# Changing an antibody against a Bacillota cytoplasmic protein

The target, a cytoplasmic protein from Bacillota or possibly one domain of it: MMEYIKAHKYSSNHRNQLLRDKKCGCFYCLKIFSPKEIVDWVEDIGGTGICPYCGTDSIISESSGYQITKEFLIEMKNYWFNKNNNE

The starting antibody Fv: VH: QVQLVQSGAEVKKPGSSVKVSCKASGGTSNIRYFSWVRQAPGQGLEWMGWINTYIDYANYAQKFQGRVIITADESSNTAYMELNSLKSEDTAVYYCAKGLLIYSDGIISSPRFAFDIWGQGTMVTVSS VL: DIVLTQTPLSLPVSLGDQASISCRSSQSLVNYKGYSLLHWYLQKPGQSPKLLIYKISKRASGVPDRFSGSGSGTDFTLKISRVEAEDLGVYFCSQRLQGGHVTFGAGTKLELK

Backbone model:
């Protein structure tokens, strides 16, 4: 399984991890930023961060174990949002 | 309890600009984001964009990109929408709105883009 | 942009009737995490819109339980179990998919026969 597919599970229910981390990124709008900028959360039990730039619940942080780089975020975007497979 | 009060109606000539203000009052905390939505006479609602006041960052609908500037003054809890190069089809009521926030168990959550409080609207008329 | 088509455009009723308003999306509103940001508003004559229903079926604060929302995918419905005079006006649905643009339906005018 490709790393950018496995990484998706670290984009939900991650409030505690985000509050500890210094770096996160949004794989919809590709912004990389401090988790301290997150002010909105999805209404769920574990707390899912909402990107403060584009409003999508697609944040991944360094606690995921993946490097938060523009290239990795682009791979995630292409698979999760731009994949054109009629599914 | 929160109220959004907008600046007064404006009559403008084509090619000019308008800047509408939206002041939030009566709430227990600053508004975290404002959206701007317009309604041409006899027409439906058209979203123009939003600003996240916490990070001072605006997003615009593609139709308005390059013509609209949305800003905020966090100290006065006021948002602004400036629309440039006005045309007659820009004649509309312009609304500011805030998104619904839910506070529960120390967490602020958002259903996102559910606009629970709206300003009274500002009529902008563009005529030659 | 995603187009929301509301039917009917005008809905004449008598007070006490049940009313049903449809909102159909040009594409599925199920986002990549499996939910939909579909909301409903009422705009009474001479007033700003007011939020009624958010996330398909959740009533906003102060909205009577005679209002209900349902649907999934591309097809959504707002129902009013017993229309009251204060319910007259224009109803709009709205949506946002992922980080795209917010769009509104053209509206359904609920009016007396």
């Amino acid at each position: 399984m490709m790393e950018y597919i496995k990484a998706h599970k670290y984009s939900s229910n991650h409030r505690n991890q985000l509050l500890r981390d210094k770096k996160c990124g949004c794989f919809y709008c590709l912004k990389i930023f401090s988790p301290k900028e997150i002010v909105d959360w999805v209404e769920d039990i574990g707390g899912t961060g909402i990107c403060p730039y584009c409003g999508t619940d697609s944040i991944i942080s360094e606690s995921s174990g993946y490097q938060i780089t523009k290239e990795f975020l682009i791979e995630m975007k292409n698979y999760w949002f731009n994949k054109n497979n009629n599914e | 309890q929160v109220q959004l009060v907008q600046s007064g109606a404006e009559v403008k000539k084509p090619g000019s600009s308008v800047k509408v203000s939206c002041k939030a009052s009566g709430g227990t905390s600053n508004i975290r984001y404002f959206s701007w939505v317009r309604q041409a006479p006899g027409q439906g609602l058209e979203w123009m964009g939003w600003i996240n006041t916490y990070i001072d960052y605006a997003n615009y609908a593609q139709k308005f990109q390059g013509r609209v500037i949305i800003t905020a003054d966090e100290s006065s809890n006021t948002a602004y929408m400036e629309l440039n190069s006005l045309k007659s089809e820009d004649t509309a009521v312009y609304y500011c709105a805030k998104g619904l926030l839910i506070y529960s168990d120390g967490i602020i959550s958002s259903p996102r883009f559910a606009f629970d409080i709206w300003g009274q609207g500002t009529m902008v008329t563009v005529s030659s | 942009d995603i187009v929301l088509t509301q039917t009917p455009l005008s809905l004449p009723v008598s007070l006490g009737d049940q009313a049903s308003i449809s909102c159909r999306s040009s594409q599925s509103l199920v986002n990549y995490k499996g939910y939909s940001l579909l909301h409903w508003y009422l705009q009474k004559p001479g007033q700003s819109p007011k939020l009624l229903i958010y996330k398909i079926s959740k009533r906003a604060s102060g909205v009577p339980d005679r209002f209900s929302g349902s649907g999934s995918g591309t097809d959504f419905t707002l129902k009013i179990s017993r229309v009251e005079a204060e319910d007259l006006g224009v109803y709009f649905c709205s949506q946002r998919l992922q980080g795209g643009h917010v769009t509104f339906g053209a509206g359904t005018k609920l009016e007396l026969k």

The site is mostly loops, including S11–S12, F27–Y28, V39–E43 and P52–S58, bordered by helical residues such as H8, E37 and F81. Antibody residues are marked HC (heavy chain) or LC (light chain) and numbered sequentially along each; unmarked residues are the target's. Every structure and outcome here is computed, with nothing measured.

## Step 1: LC K33R and LC G100A

Q: LC K33 hydrogen-bonds to S11, S12 and D57, while LC G100 grazes Y28. How do arginine and alanine fare?

A: The design ranks higher than the start, and both changes carry forward. LC R33 adds a salt bridge to D57, and LC A100 makes a backbone hydrogen bond with C54. Either may help, apparently outweighing contacts lost by HC S110 and HC R112.

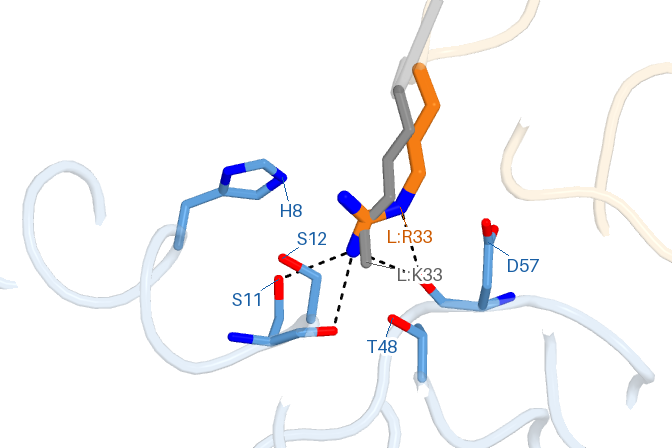
LC K33R near S11, S12 and D57, with the old side chain gray, the new one orange and target residues blue. Dashes in these pictures mark polar contacts in a single prediction; only those that persist from model to model count as bonds in the text.

## Step 2: HC R32H and HC Y54M

Q: Both residues touch V39, and HC R32 also bonds to its backbone and salt-bridges D40. What do histidine and methionine do?

A: The rank is about level, so the running best stays. Both still touch V39, and the lost polar bonds seem dispensable.

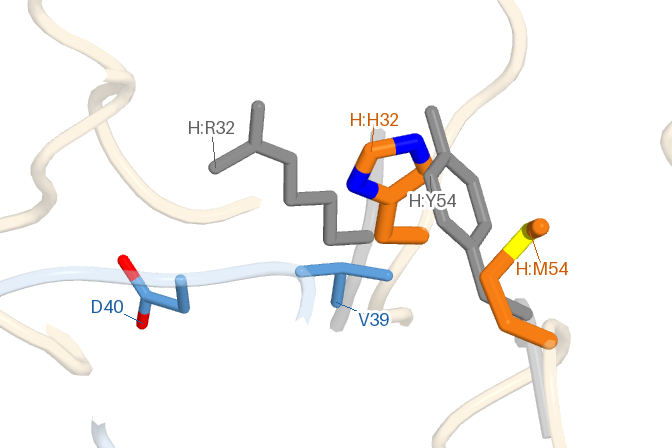
HC R32H and HC Y54M with V39 and D40.

## Step 3: HC Y103R and HC I108D

Q: Neither residue has a steady target contact in the running best. What happens when both become charged?

A: The rank hardly moves, and neither change is kept. HC R103 finds no partner and HC D108 only brushes V42, which may explain the indifference.

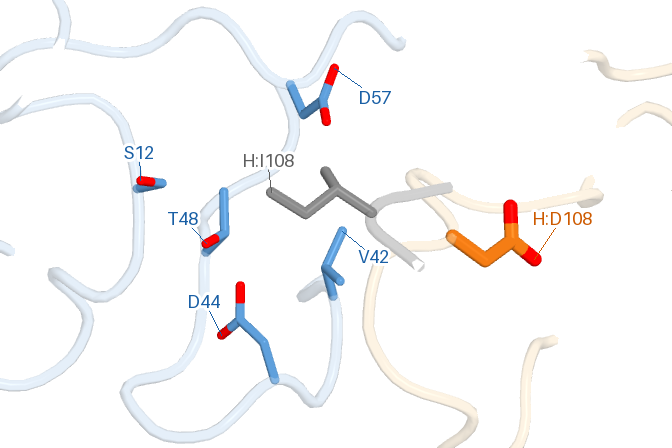
HC I108D with target residues including V42 and D44.

## Step 4: HC N52V and HC Y57N

Q: HC N52 hydrogen-bonds to the P52 backbone, and HC Y57 lies against K31 and Y53. How do valine and asparagine compare?

A: They rank far lower. HC V52 touches P52 but cannot supply the bond. HC N57 bonds to the Y53 backbone but loses K31, and HC W50 leaves C54. Any of these losses could contribute.

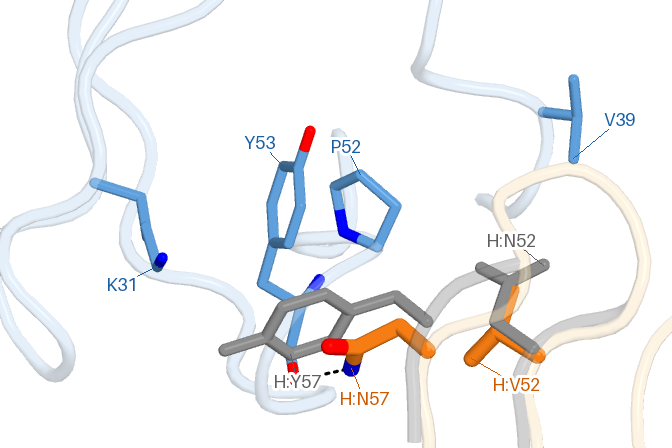
HC N52V and HC Y57N with K31, P52 and Y53.

## Step 5: HC I55V and LC V102I

Q: HC I55 rests against E37, P52 and Y53; LC V102 has no steady contact. What follows from exchanging these branched side chains?

A: This pair ranks higher and joins the running best. HC V55 keeps the same partners and LC I102 has none, while HC Y33 and HC S110 gain hydrogen bonds to D40. The benefit may therefore be indirect.

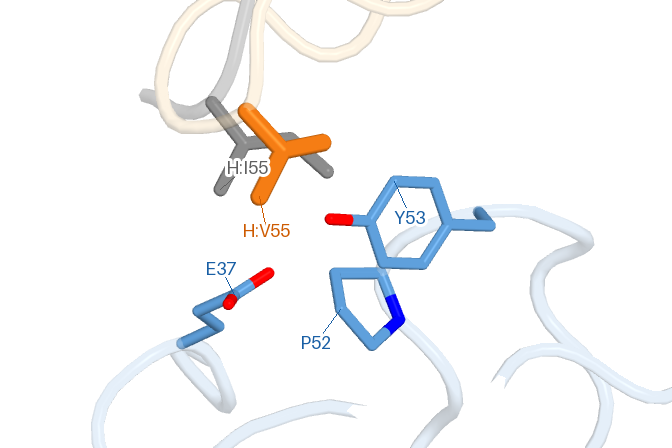
HC I55V with E37, P52 and Y53.

## Step 6: HC V55H and HC Y57R

Q: HC V55 meets E37, P52 and Y53, beside HC Y57 on K31 and Y53. What comes of more polar residues here?

A: The design falls far below the running best. HC H55 bonds to the E37 backbone but loses Y53, and HC R57 loses K31. Arginine may sit poorly near that lysine's positive charge.

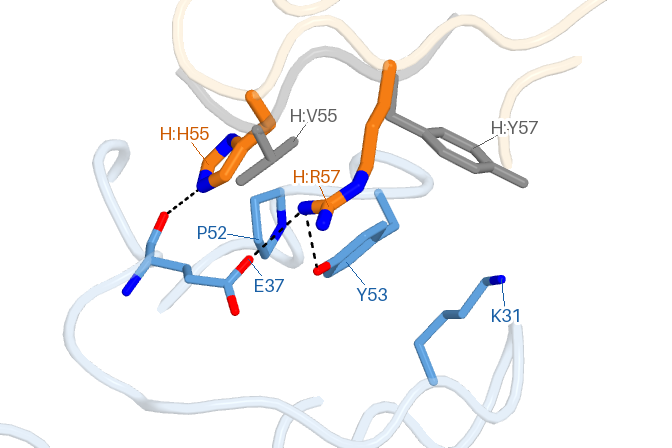
HC V55H and HC Y57R with K31, E37, P52 and Y53.

## Step 7: HC L101R and LC R33N

Q: HC L101 skims D40, while LC R33 bonds to S11 and salt-bridges D57. Where do arginine and asparagine leave the design?

A: It ranks lower. HC R101 gains a salt bridge to D40, but HC S110 loses its hydrogen bond there. LC N33 still bonds to D57, though it is uncharged and seems too short to reach S11.

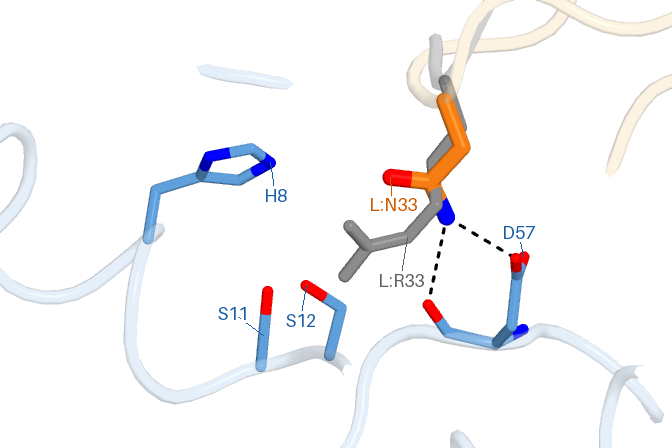
LC R33N with S11, S12 and D57.

## Step 8: HC G99M

Q: HC G99 makes no steady target contact. What does a methionine side chain do?

A: It ranks higher and is carried forward. HC M99 has no steady contact either, but HC F113 now meets G55, while small light-chain contacts with S58 and G55 lapse. Methionine may support the CDR-H3 loop from within; the contacts do not settle this.

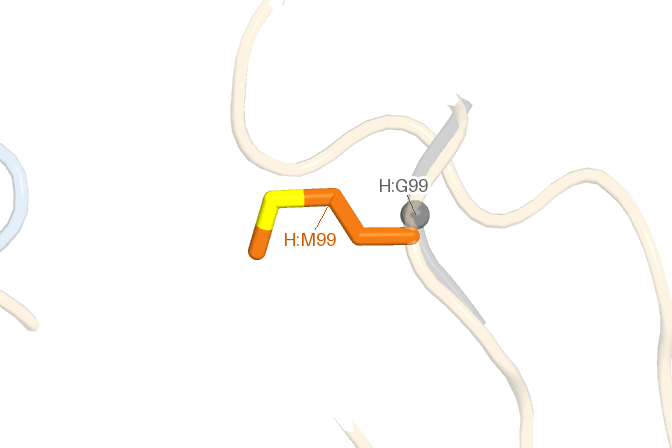
HC G99M, with no target residue close enough to draw.

## Step 9: HC S110Y and LC G99P

Q: HC S110 hydrogen-bonds to D40 and the W41 backbone, and the LC G99 backbone bonds to T56. How do tyrosine and proline fare?

A: They rank far lower, and all those bonds disappear. HC Y110 only grazes D40, perhaps because it is too bulky. LC P99 touches Y28, but proline has no backbone NH to donate.

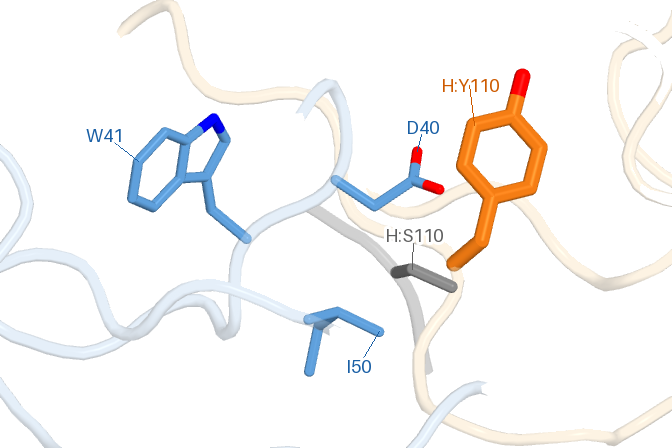
HC S110Y with D40, W41 and I50.

## Step 10: HC Y57F and LC Y32S

Q: HC Y57 touches K31 and Y53. LC Y32 nestles among H8, F27, D57 and F81 and bonds to the D57 backbone. What if they become phenylalanine and serine?

A: The result ranks lower. HC F57 keeps both partners, whereas LC S32 has no steady contact, making the missing light-chain ring the likelier cause.

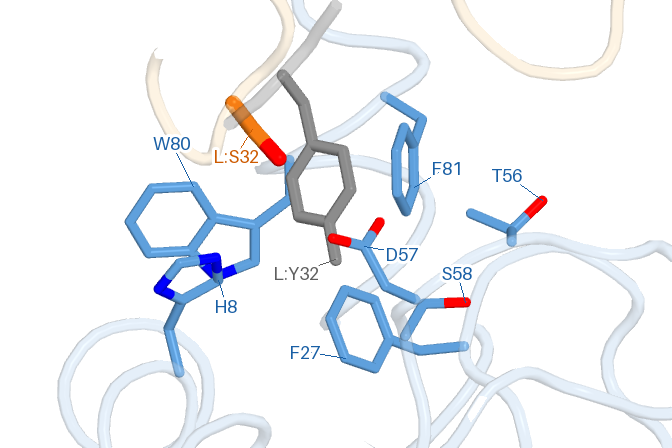
LC Y32S with target residues including H8, F27, D57 and F81.

## Step 11: HC Y33G and HC I108T

Q: HC Y33 covers V39 and hydrogen-bonds to D40. HC I108 now touches D40 and pairs backbones with W41. What do smaller residues do?

A: They rank lower. HC G33 loses its contacts and HC T108 merely brushes W41, probably loosening the hold on this target loop.

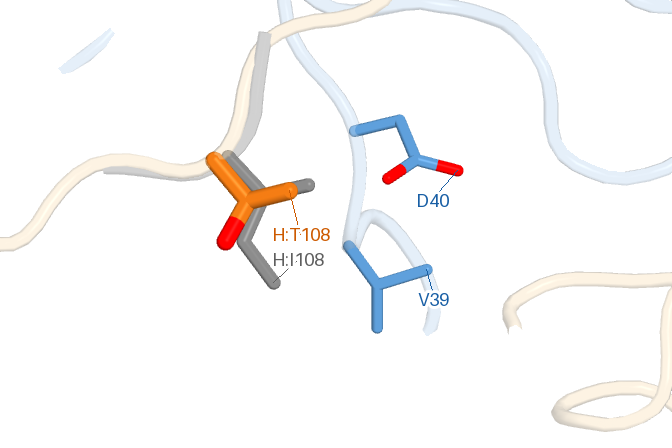
HC I108T with V39 and D40.

## Step 12: HC F113E and LC G99H

Q: HC F113 rests on G55, and LC G99 bonds to T56. How do glutamate and histidine compare?

A: The pair ranks below the running best. HC E113 loses G55, and its charge may be unwelcome near D57. LC H99 trades T56 for a hydrogen bond to Y28, while the LC Q98 backbone takes over at T56.

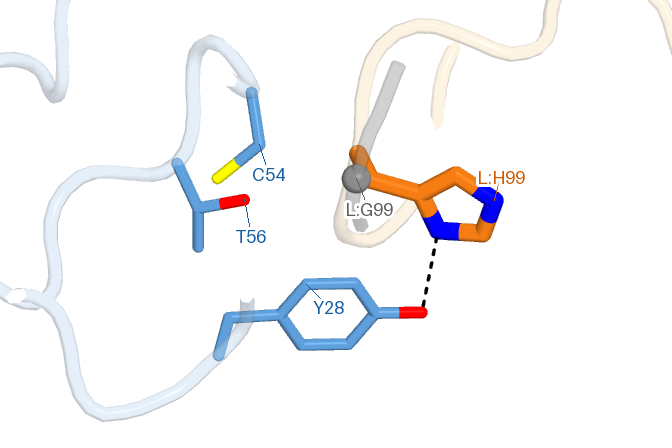
LC G99H with Y28, C54 and T56.

## Step 13: HC N59I and HC S109V

Q: HC N59 hydrogen-bonds to the Y53 backbone, and HC S109 touches E43. What happens when both turn hydrophobic?

A: The design ranks far lower. HC V109 still meets E43, but HC I59 only skims Y53. The lost backbone bond is the likelier cost.

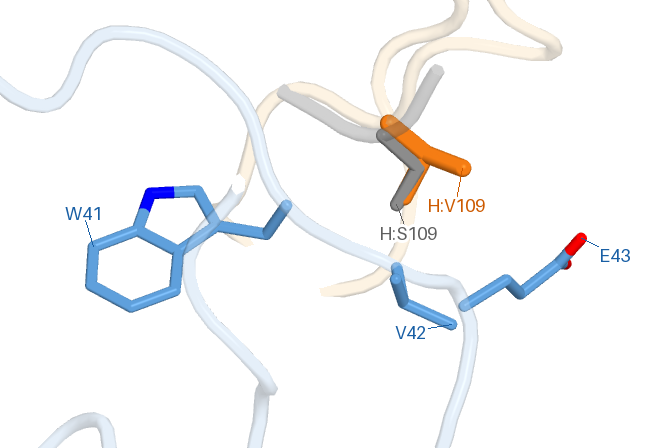
HC S109V with W41, V42 and E43.

## Step 14: LC R96S

Q: LC R96 hydrogen-bonds to T56 and the G55 backbone. What does serine do in its place?

A: This single change ranks far lower. LC S96 has no steady contact, suggesting that the position needs arginine's reach and hydrogen-bond donors.

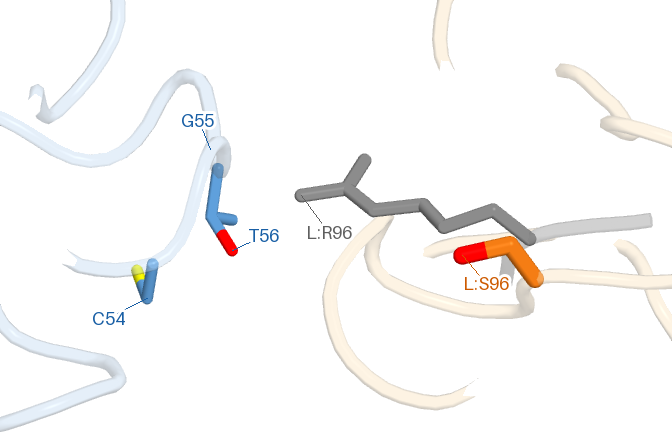
LC R96S with C54, G55 and T56.

## Step 15: HC I107D and HC S109N

Q: HC I107 lies against R15 and W41, and HC S109 against E43. How do aspartate and asparagine fare?

A: The rank is essentially unchanged, and the running best stands. Both positions lose their contacts and LC R33 loses its salt bridge, but HC I102 gains D40, V42 and I50. The loop may compensate by rearranging.

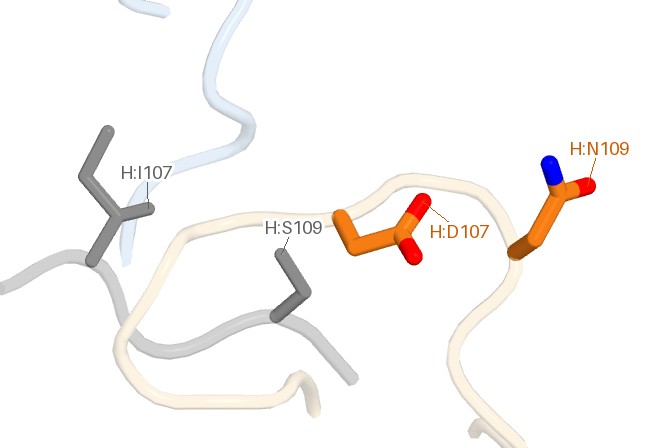
HC I107D and HC S109N, with the old binder overlaid on the new pose and no target residue near enough to draw.

## Step 16: LC Y32F and LC R33I

Q: LC Y32 sits by H8, F27 and F81, LC R33 reaches S11, and both bond to D57. What do phenylalanine and isoleucine do?

A: They rank far lower. LC F32 touches only W80, and LC I33 has no steady partner. Removing both polar groups probably frees CDR-L1 from D57.

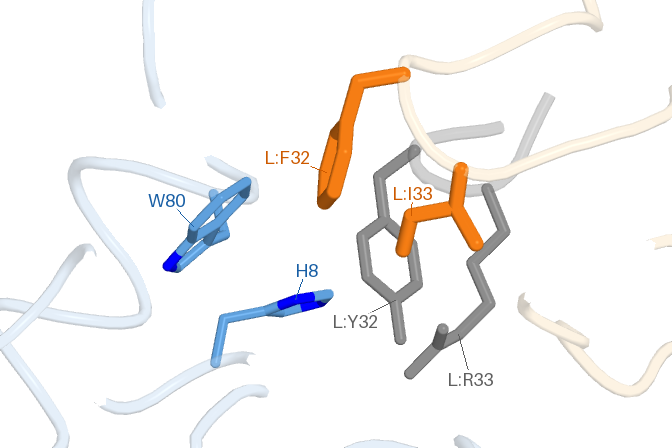
LC Y32F and LC R33I with H8 and W80, the old binder overlaid on the new pose.

## Step 17: HC Y54F and LC R33Q

Q: HC Y54 touches V39, and LC R33 links S11 with D57. How do phenylalanine and glutamine compare?

A: The design ranks lower. HC F54 keeps V39 and adds E37. LC Q33 holds the D57 backbone but loses S11 and the salt bridge, so it is the likelier cause, echoing step 7.

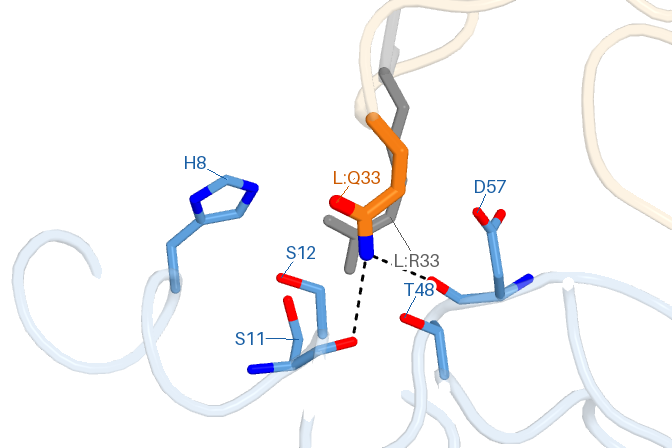
LC R33Q with S11, S12 and D57.

## Step 18: HC N52R

Q: HC N52 hydrogen-bonds to the P52 backbone. What does arginine do here?

A: It ranks far lower. HC R52 gives up that bond for a salt bridge to D40. As valine also lost the bond in step 4, a short polar side chain seems to suit this position.

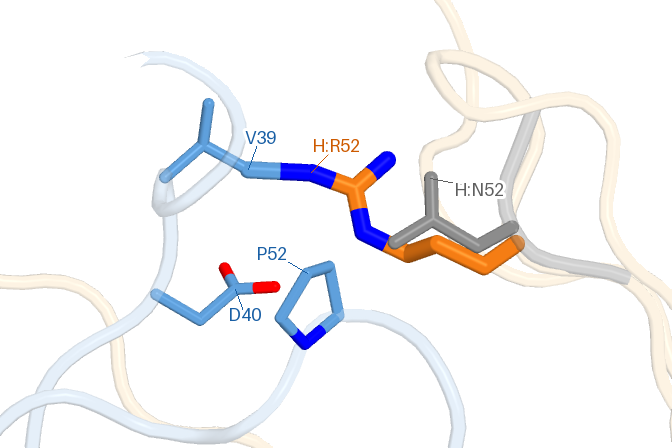
HC N52R with V39, D40 and P52.

## What this target wants

The best design comes from step 8 and ranks far higher than the start, with a confidently predicted interface. It carries HC I55V, HC G99M, LC K33R, LC G100A and LC V102I.

Its sequence: VH: QVQLVQSGAEVKKPGSSVKVSCKASGGTSNIRYFSWVRQAPGQGLEWMGWINTYVDYANYAQKFQGRVIITADESSNTAYMELNSLKSEDTAVYYCAKMLLIYSDGIISSPRFAFDIWGQGTMVTVSS VL: DIVLTQTPLSLPVSLGDQASISCRSSQSLVNYRGYSLLHWYLQKPGQSPKLLIYKISKRASGVPDRFSGSGSGTDFTLKISRVEAEDLGVYFCSQRLQGAHITFGAGTKLELK

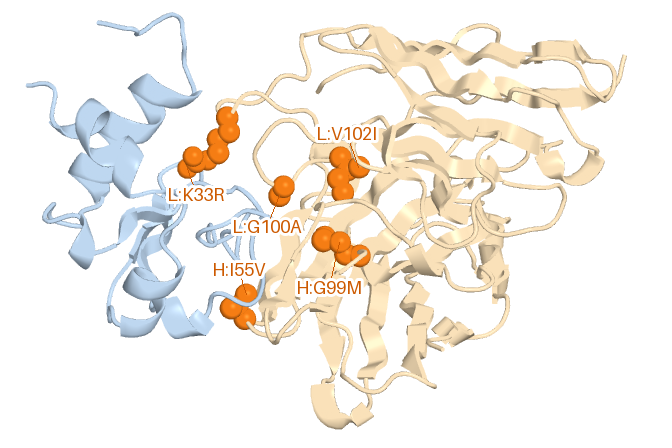
The whole final complex, target pale blue and binder pale orange, with side chains that differ from the start as orange spheres.

Above all, the predictions favor hydrogen bonds to the target's P52–D57 loop, much of it through its backbone. Single changes support asparagine at HC 52 and arginine at LC 96, along with methionine at HC 99 behind the interface.

Paired changes point, less certainly, to asparagine at HC 59, tyrosine at LC 32 and arginine at LC 33. They also favor a small hydrophobe at HC 55 and an aromatic ring at HC 57 against Y53, tyrosine at HC 33 and serine at HC 110 beside D40, and glycine at LC 99. HC 32, 54, 103, 107 and 109 appear more tolerant.

The predictions argue against replacing the loop's polar partners with hydrophobes, stripping away well-seated rings, or gaining a salt bridge to D40 at the expense of existing hydrogen bonds.